# Designing a Minibinder for Thiamine-Phosphate Synthase

The surface we are looking at belongs to thiamine-phosphate synthase from Enterobacterales. The binder covered an exposed strand edge, with backbone groups free to hydrogen-bond, and a largely hydrophobic patch running onto the neighboring helix. Every structure and binding effect here was computed, not measured.

Here is the target: MALLTFPATEQRLGLYPVVDSVEWIEHLLKAGVRTIQLRIKDLPEQAVESDIAHAIALGRHYQARLFINDYWQLAIKHCAYGVHLGQEDLDIARSSSDQQRAASSRTFHT

And here is the starting binder, 79 residues long: MSMRERLREFAESVRRRIGADFEVNVTQYARNVYFEILSQGKRRFEMLIDVSGLDDGMLRTLEAVRKLVPILARKYGLN

Backbone model:
């Protein structure tokens, strides 16, 4: 099993939507969007895990770059394309052996 | 034309379609440009520019979002 790391994305992300629901992700994917961030705020992991897992599966089905905001442990568990972290979350992830330091929020390929 | 100017033009086209119950803004925080749609003081939709430059993927994203405006209006409008 390879060591899990959070390397910064090497690809330009361009213009991309940030949404808080699987319903929106599905609308966007069906409309042809292929770079999206799921950002759900202020909920415990238990409350959002099924939505995050569903979003990741949709992203994989459409071969999209779907980034999970903040919930990096769930993103790893469900094999997301990547994560988006702010500095506070990045510091926490770094103490859990993540290798990427950023001056501000960053996107990461998982 | 800069990406901010392009997003401002796009924002105006969305405003004309989505109705007066919505606020559509283009703002800049440091090096990032944000497009956002608000209803009743809450952000309902957002796009972020991570890298400058407009390409076919970005234009495709703008067209896709334009097609979703009626869904936003129905879901978050005051009616």
């Amino acid at each position: 099993m390879a060591l899990l790391t959070f390397p910064a994305t090497e690809q330009r992300l361009g213009l991309y939507p940030v949404v808080d629901s699987v319903e929106w992700i599905e609308h966007l994917l069906k409309a042809g969007v292929r770079t999206i961030q799921l950002r759900i705020k202020d909920l415990p992991e238990q409350a959002v895990e099924s939505d995050i897992a569903h979003a990741i599966a949709l992203g994989r089905h459409y071969q999209a770059r779907l980034f999970i905001n903040d919930y990096w442990q769930l993103a790893i568990k469900h094999c997301a394309y990547g994560v988006h972290l702010g500095q506070e979350d990045l510091d926490i992830a770094r103490s859990s052996s993540d290798q990427q330091r950023a001056a501000s929020s960053r996107t990461f390929h998982t | 034309m800069s990406m901010r100017e392009r997003l401002r033009e796009f924002a105006e086209s969305v405003r004309r379609r989505i109705g007066a119950d919505f606020e559509v803004n283009v703002t800049q925080y440091a090096r990032n440009v944000y497009f956002e749609i608000l209803s009743q003081g809450k952000r309902r939709f957002e796009m972020l520019i991570d890298v400058s430059g407009l390409d076919d993927g970005m234009l495709r994203t703008l067209e896709a979002v334009r097609k979703l405006v009626p869904i936003l209006a129905r879901k978050y409008g005051l009616n």

The binder laid its third strand along that edge, with E46, L48 and the loop residue D50 making backbone hydrogen bonds to target V18, Y16 and G14. Its second helix covered target L15, W24, L28 and A31. Each mutant was made from the running best, initially this design, and compared with it.

## The paired strands and the helix beside them

The E46I/L62V mutant came back with its predicted affinity flagged sharply down. Binder E46 had formed a salt bridge with target R39, and binder L62 had rested against target L15. The mutant could not be placed reliably. Losing the charge was a plausible cause, though shortening the leucine may also have mattered.

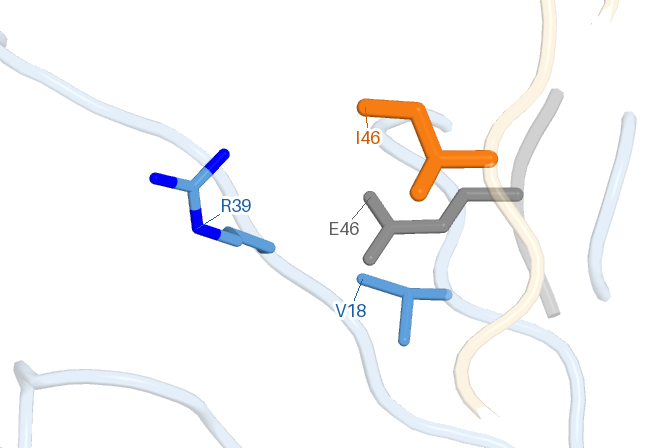
E46I beside target V18 and R39, with the old side chain gray, the new one orange and target residues blue. Here and below, any dashes link polar atoms that lie close in one sampled model; only those that persist from model to model count as bonds in the text.

Carrying V33I/M58F, the binder was predicted to bind better, and it became the running best. Binder position 33 had no lasting contact either way. F58 lay against target L15 as the methionine had, while binder Y76 lost its hydrogen bond to target W24. A rigid ring may have covered L15 better, but neither substitution was tested alone.

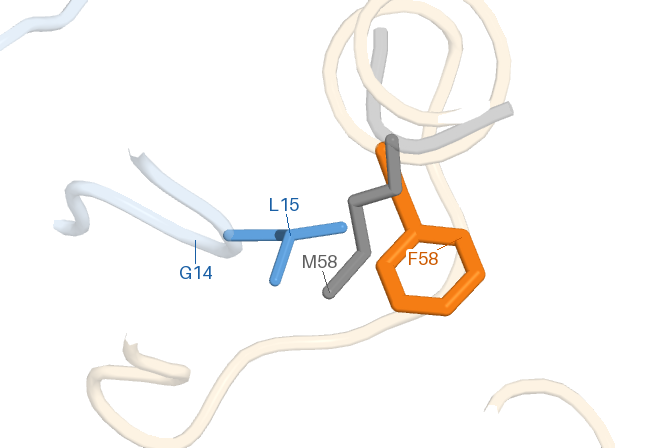
M58F beside target G14 and L15.

For M47I/L48Q, the model expected binding to fall steeply. Binder M47 had stretched across target L15, Y16 and P17, and binder L48 had both paired with and leaned on Y16. No convincing complex emerged. Perhaps branched isoleucine fitted poorly, or polar glutamine made a poor partner for the tyrosine ring.

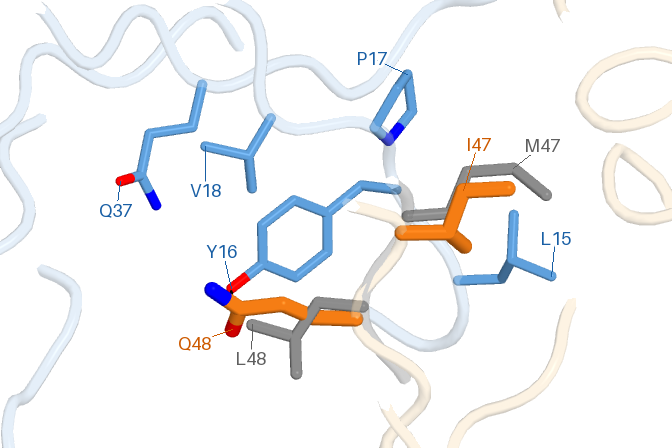
M47I/L48Q with target L15, Y16, P17 and V18.

Probably, L48P/I71S left the binder holding the target less tightly, going by the prediction. Proline has no amide hydrogen to donate, and binder P48 lost the backbone bond to target Y16, touching L15 instead. Binder position 71 only grazed the target helix before and after. The binder shifted and its D50 let go of target G14, suggesting that the pairing had partly unzipped.

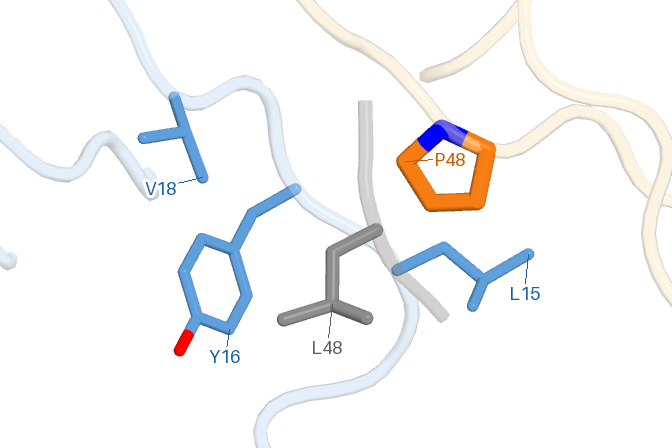
L48P beside target L15, Y16 and V18.

## The polar contacts and the target helix

Honestly, the D50Q/K75L mutant looked like a large step backward in the calculation. Binder D50 had touched target L13 and bonded to the G14 backbone, while binder K75 had formed a salt bridge with target E23. With both charges gone, there was no dependable binding mode to tell us which mattered more.

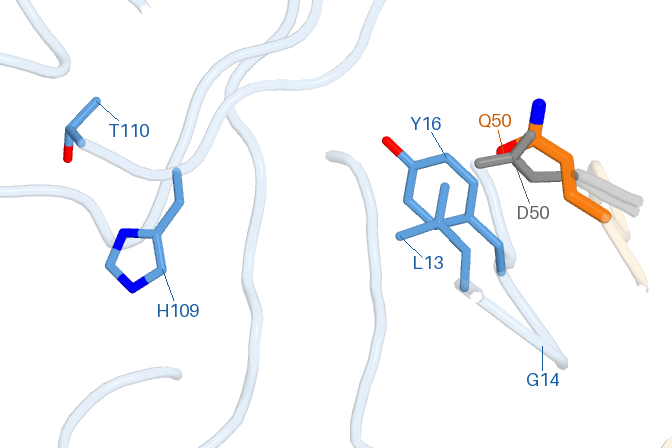
D50Q near target L13, G14 and Y16.

With R66I/L68F, the computed affinity dropped a long way. Binder position 66 made no steady contact in either form. F68 kept target W24 and H27 but lost L28, and as the binder shifted, its L48 and A64 stopped packing against target Y16 and A31. The ring may have moved the helix without gaining enough in return.

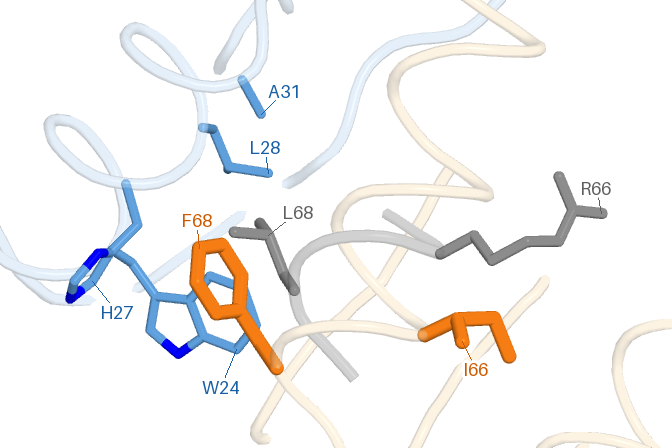
R66I/L68F with target W24, H27, L28 and A31.

Carrying E46Q/L48M, the binder was predicted to bind worse than the running best. Binder M48 preserved the leucine's contacts with target Y16. Q46 kept the backbone bond to target V18, but lost the packing there and the salt bridge to R39. Glutamine is nearly glutamate's shape without its charge, so this hinted that the charge mattered.

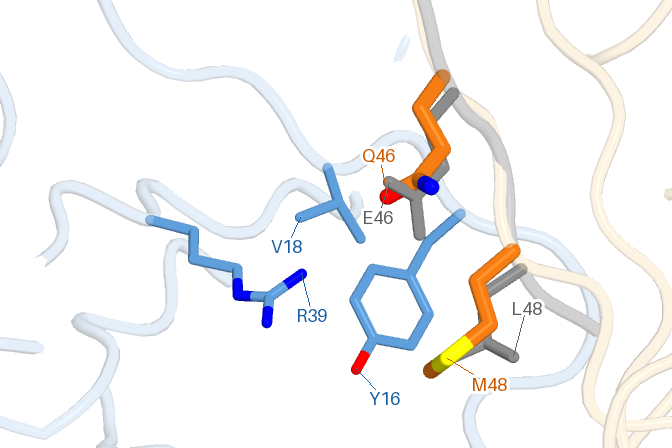
E46Q/L48M opposite target Y16, V18 and R39.

For F45Y/D50N, the model expected a large fall in binding. Binder F45 had nestled among target P17, V19 and L28, and binder D50 had sat against target L13 and G14. The mutant found no reliable position. Either a hydroxyl in that greasy site or the loss of aspartate's charge could have been responsible.

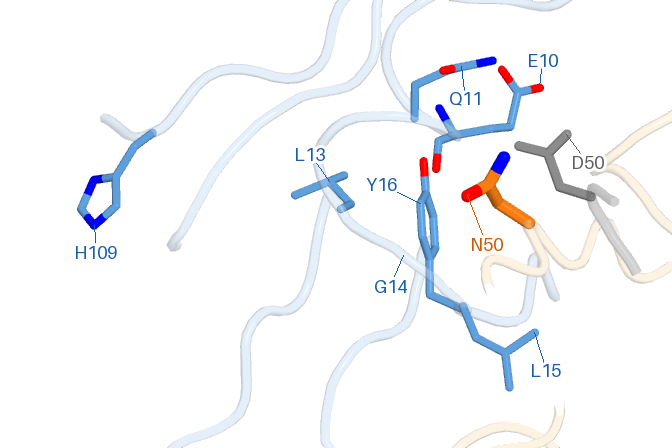
D50N near target Q11, L13, G14 and L15.

Probably, D50P/L72F left the modelled binder attached far less tightly. Binder P50 touched target G14 but gave up the backbone bond to it, along with the L13 contact. F72 met target W24 just as leucine had. The missing hydrogen bond was the likelier culprit, and a new contact between binder I49 and G14 apparently did not compensate.

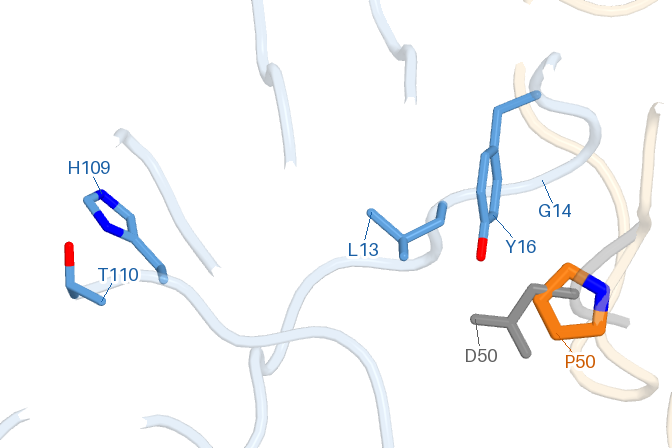
D50P beside target L13, G14 and Y16.

Honestly, the R43E/L68M mutant looked like a major setback for predicted binding. Binder R43 had sat near the like-charged target R39, and E43 turned that into a salt bridge. Meanwhile, M68 kept target W24 and H27 but lost L28, and binder A64 left target A31. Notice that an attractive new charge pair was not enough to carry this combination.

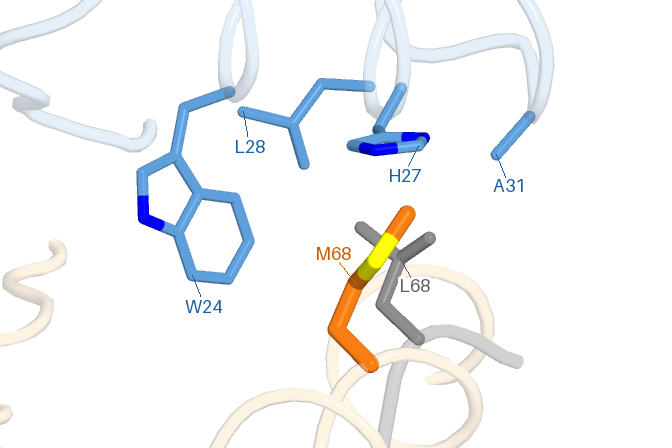
L68M among target W24, H27, L28 and A31.

## The cluster around target L15

The F58L/L62F mutant registered a steep drop in predicted affinity. Both binder positions had pressed against target L15, and the substitutions simply exchanged their side chains. Yet no trustworthy complex resulted. Since the composition was unchanged, we can infer that the placement of the bulk mattered.

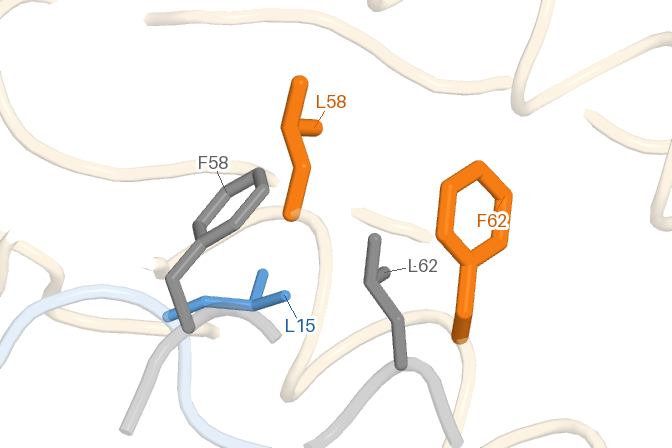
F58L/L62F around target L15, with the mutant laid onto the earlier design's pose.

Carrying I49F/D50G, the binder was expected to bind far worse than the running best. Binder I49 had touched target L15, next to the backbone bond between binder D50 and target G14. The mutant's placement was uncertain. A ring might have crowded the cluster, and glycine might have loosened the loop while removing its charge.

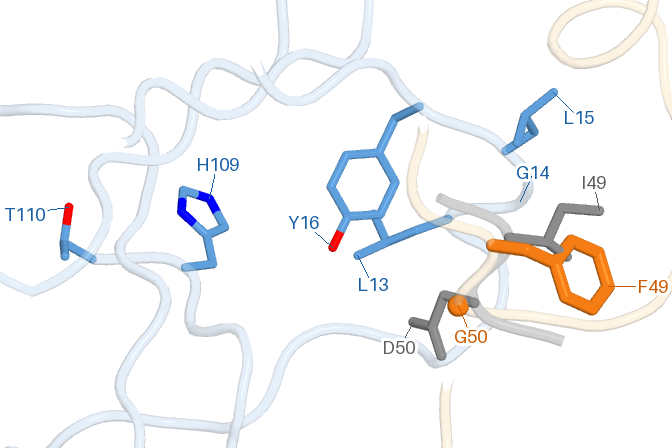
I49F/D50G beside target L13, G14, L15 and Y16.

For I49Y/T61M, the model expected binding to fall a long way. Binder I49 and T61 had both contacted target L15, and with both enlarged, no clear docking arrangement appeared. This again suggested limited room for a ring at position 49, although the methionine's part could not be separated.

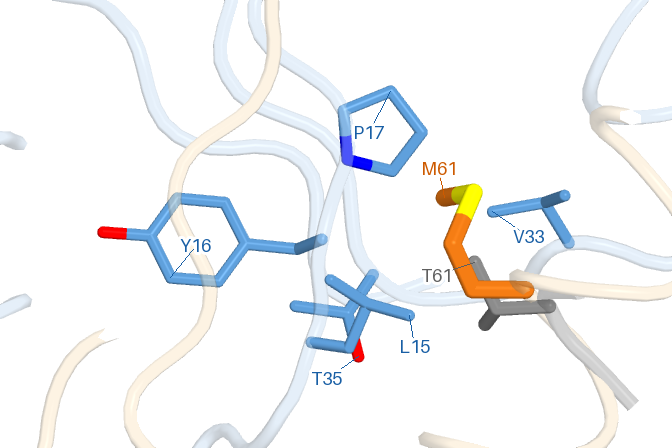
T61M near target L15, P17 and V33, with the mutant laid onto the earlier design's pose.

## The central strand and the patch around target W24

Probably, L48A/L72V left the binder with a much weaker grip, as modelled. Binder A48 still paired with and touched target Y16, V72 still reached target W24, and binder F45 gained a contact with W24. So the contacts alone did not explain the result, though smaller side chains generally bury less hydrophobic surface.

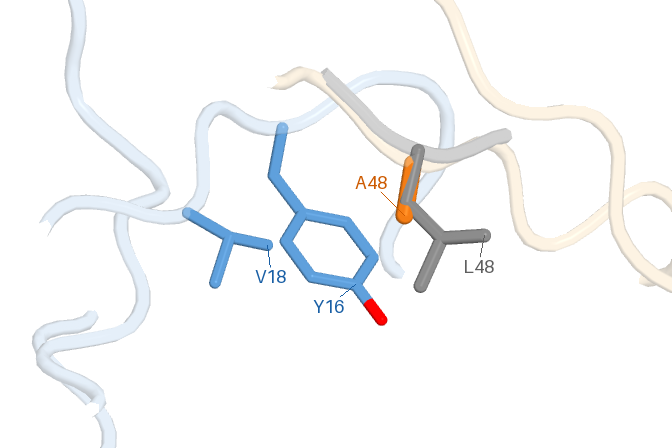
L48A opposite target Y16 and V18.

Honestly, the E46R/M47V mutant looked like a long step backward in the prediction, with no credible bound arrangement. Binder E46 had paired with target R39, which arginine would be expected to repel. Binder M47 had spanned target L15 through P17, a reach that short, branched valine might not match.

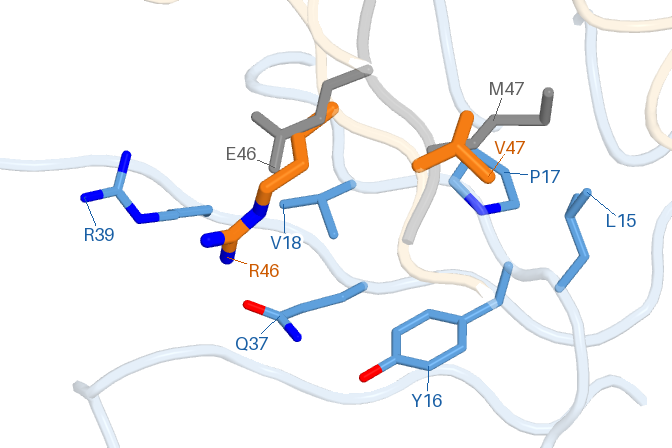
E46R/M47V with target L15, Y16, P17, V18 and R39.

With M47V/L68Y, the predicted affinity was flagged far down. Binder M47 had covered the target strand, and binder L68 had covered target W24, H27 and L28. The new complex was too uncertain to read. Every mutant with a branched residue at 47 had behaved this way, which cast suspicion on valine and left the tyrosine's effect open.

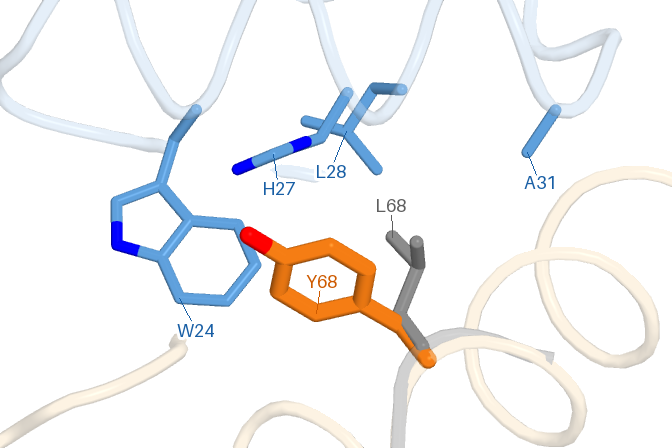
L68Y near target W24, H27, L28 and A31, with the mutant laid onto the earlier design's pose.

Carrying E46Q/Y76M, the binder was computed to bind much worse than the running best. Binder Q46 again kept its backbone bond to target V18 and lost the R39 salt bridge. Binder Y76 had brushed target W24, whereas M76 made no steady contact, and binder L68 lost W24 as well. Both the charge pair and the cover over the tryptophan may have counted.

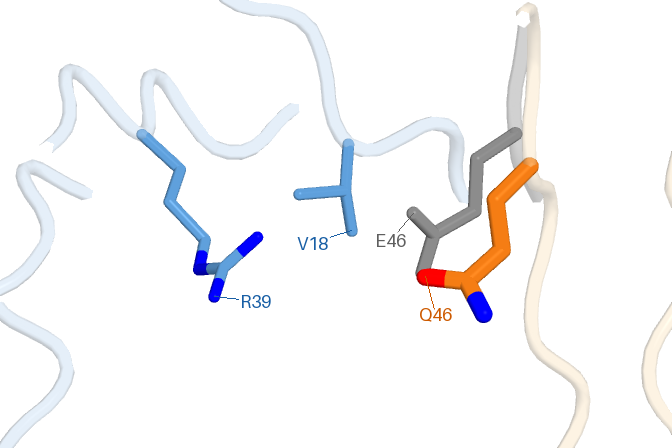
E46Q beside target V18 and R39.

## The target helix and the loop beyond it

For A64M/Y76F, the model expected binding to fall. Binder A64 had touched target A31, while the longer M64 reached target L15, G32 and V33. F76 settled against target W24, which the tyrosine had only skimmed. But the binder shifted, taking its F58 and L62 off L15 and its L68 off W24. The new contacts seemingly did not repay those losses.

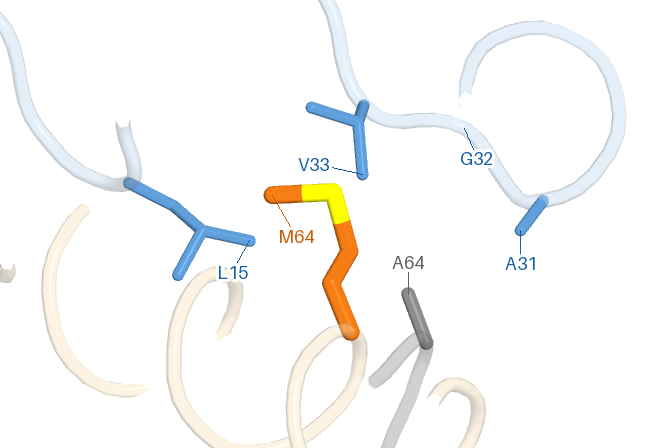
A64M near target L15, A31, G32 and V33, with the old binder laid onto the new pose.

Probably, T61Q/L68Y left the binder holding the target more tightly, by the model's estimate, and it became the running best. Binder T61 had touched target L15, whereas Q61 hydrogen-bonded to the backbone of target G32 and lay against G32 and V33. Y68 kept only target W24 from the leucine's contacts.

The binder shifted, its S52 bonding to target R12 and its D50 and L54 packing against G14, while its F58, A64 and L72 left target L15, A31 and W24, respectively. Glutamine's long, polar side chain may have anchored this arrangement. Remember that L68Y had fared badly alongside M47V, so the partner substitution mattered, and neither change here can take sole credit.

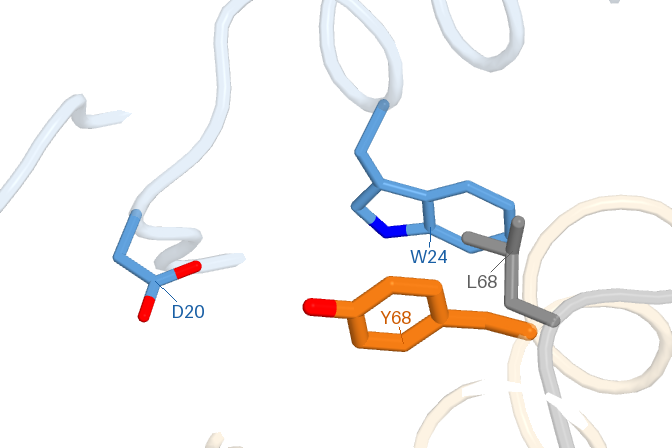
L68Y near target D20 and W24, with the old binder laid onto the new pose.

## The whole interface

The best design overall carried V33I/M58F/T61Q/L68Y. It was predicted to bind far better than the start, with a confidently modelled interface.

Here is its sequence: MSMRERLREFAESVRRRIGADFEVNVTQYARNIYFEILSQGKRRFEMLIDVSGLDDGFLRQLEAVRKYVPILARKYGLN

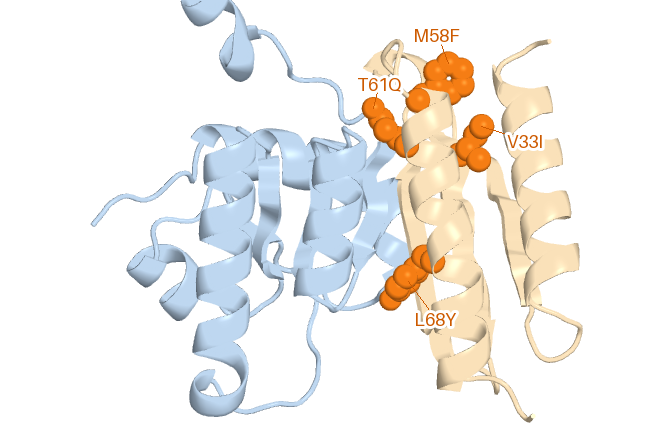
The whole final complex, with the target pale blue, the binder pale orange and side chains that differ from the start as orange spheres.

So what did this target want? Substitutions always came in pairs, so these preferences are inferences. The predictions favored intact backbone pairing from binder positions 46, 48 and 50 to target V18, Y16 and G14. They favored an acid at each end of that stretch, with E46 facing target R39 and D50 ultimately meeting target R12. The hydrophobic packing came from binder F45 on target P17 and V19, flexible M47 across L15 to P17, L48 on Y16, and I49 on L15.

The binder's helix had more freedom. There the predictions favored a combination of phenylalanine at 58, a glutamine at 61 bonding to the target G32 backbone, and a tyrosine at 68 against target W24.

They disfavored mutants that removed either acid, put proline into the paired stretch, branched position 47, replaced the leucine at 48 or set a ring at 49. On this surface, predicted gains came with the strand's side chains left alone and the helix adjusted beside them.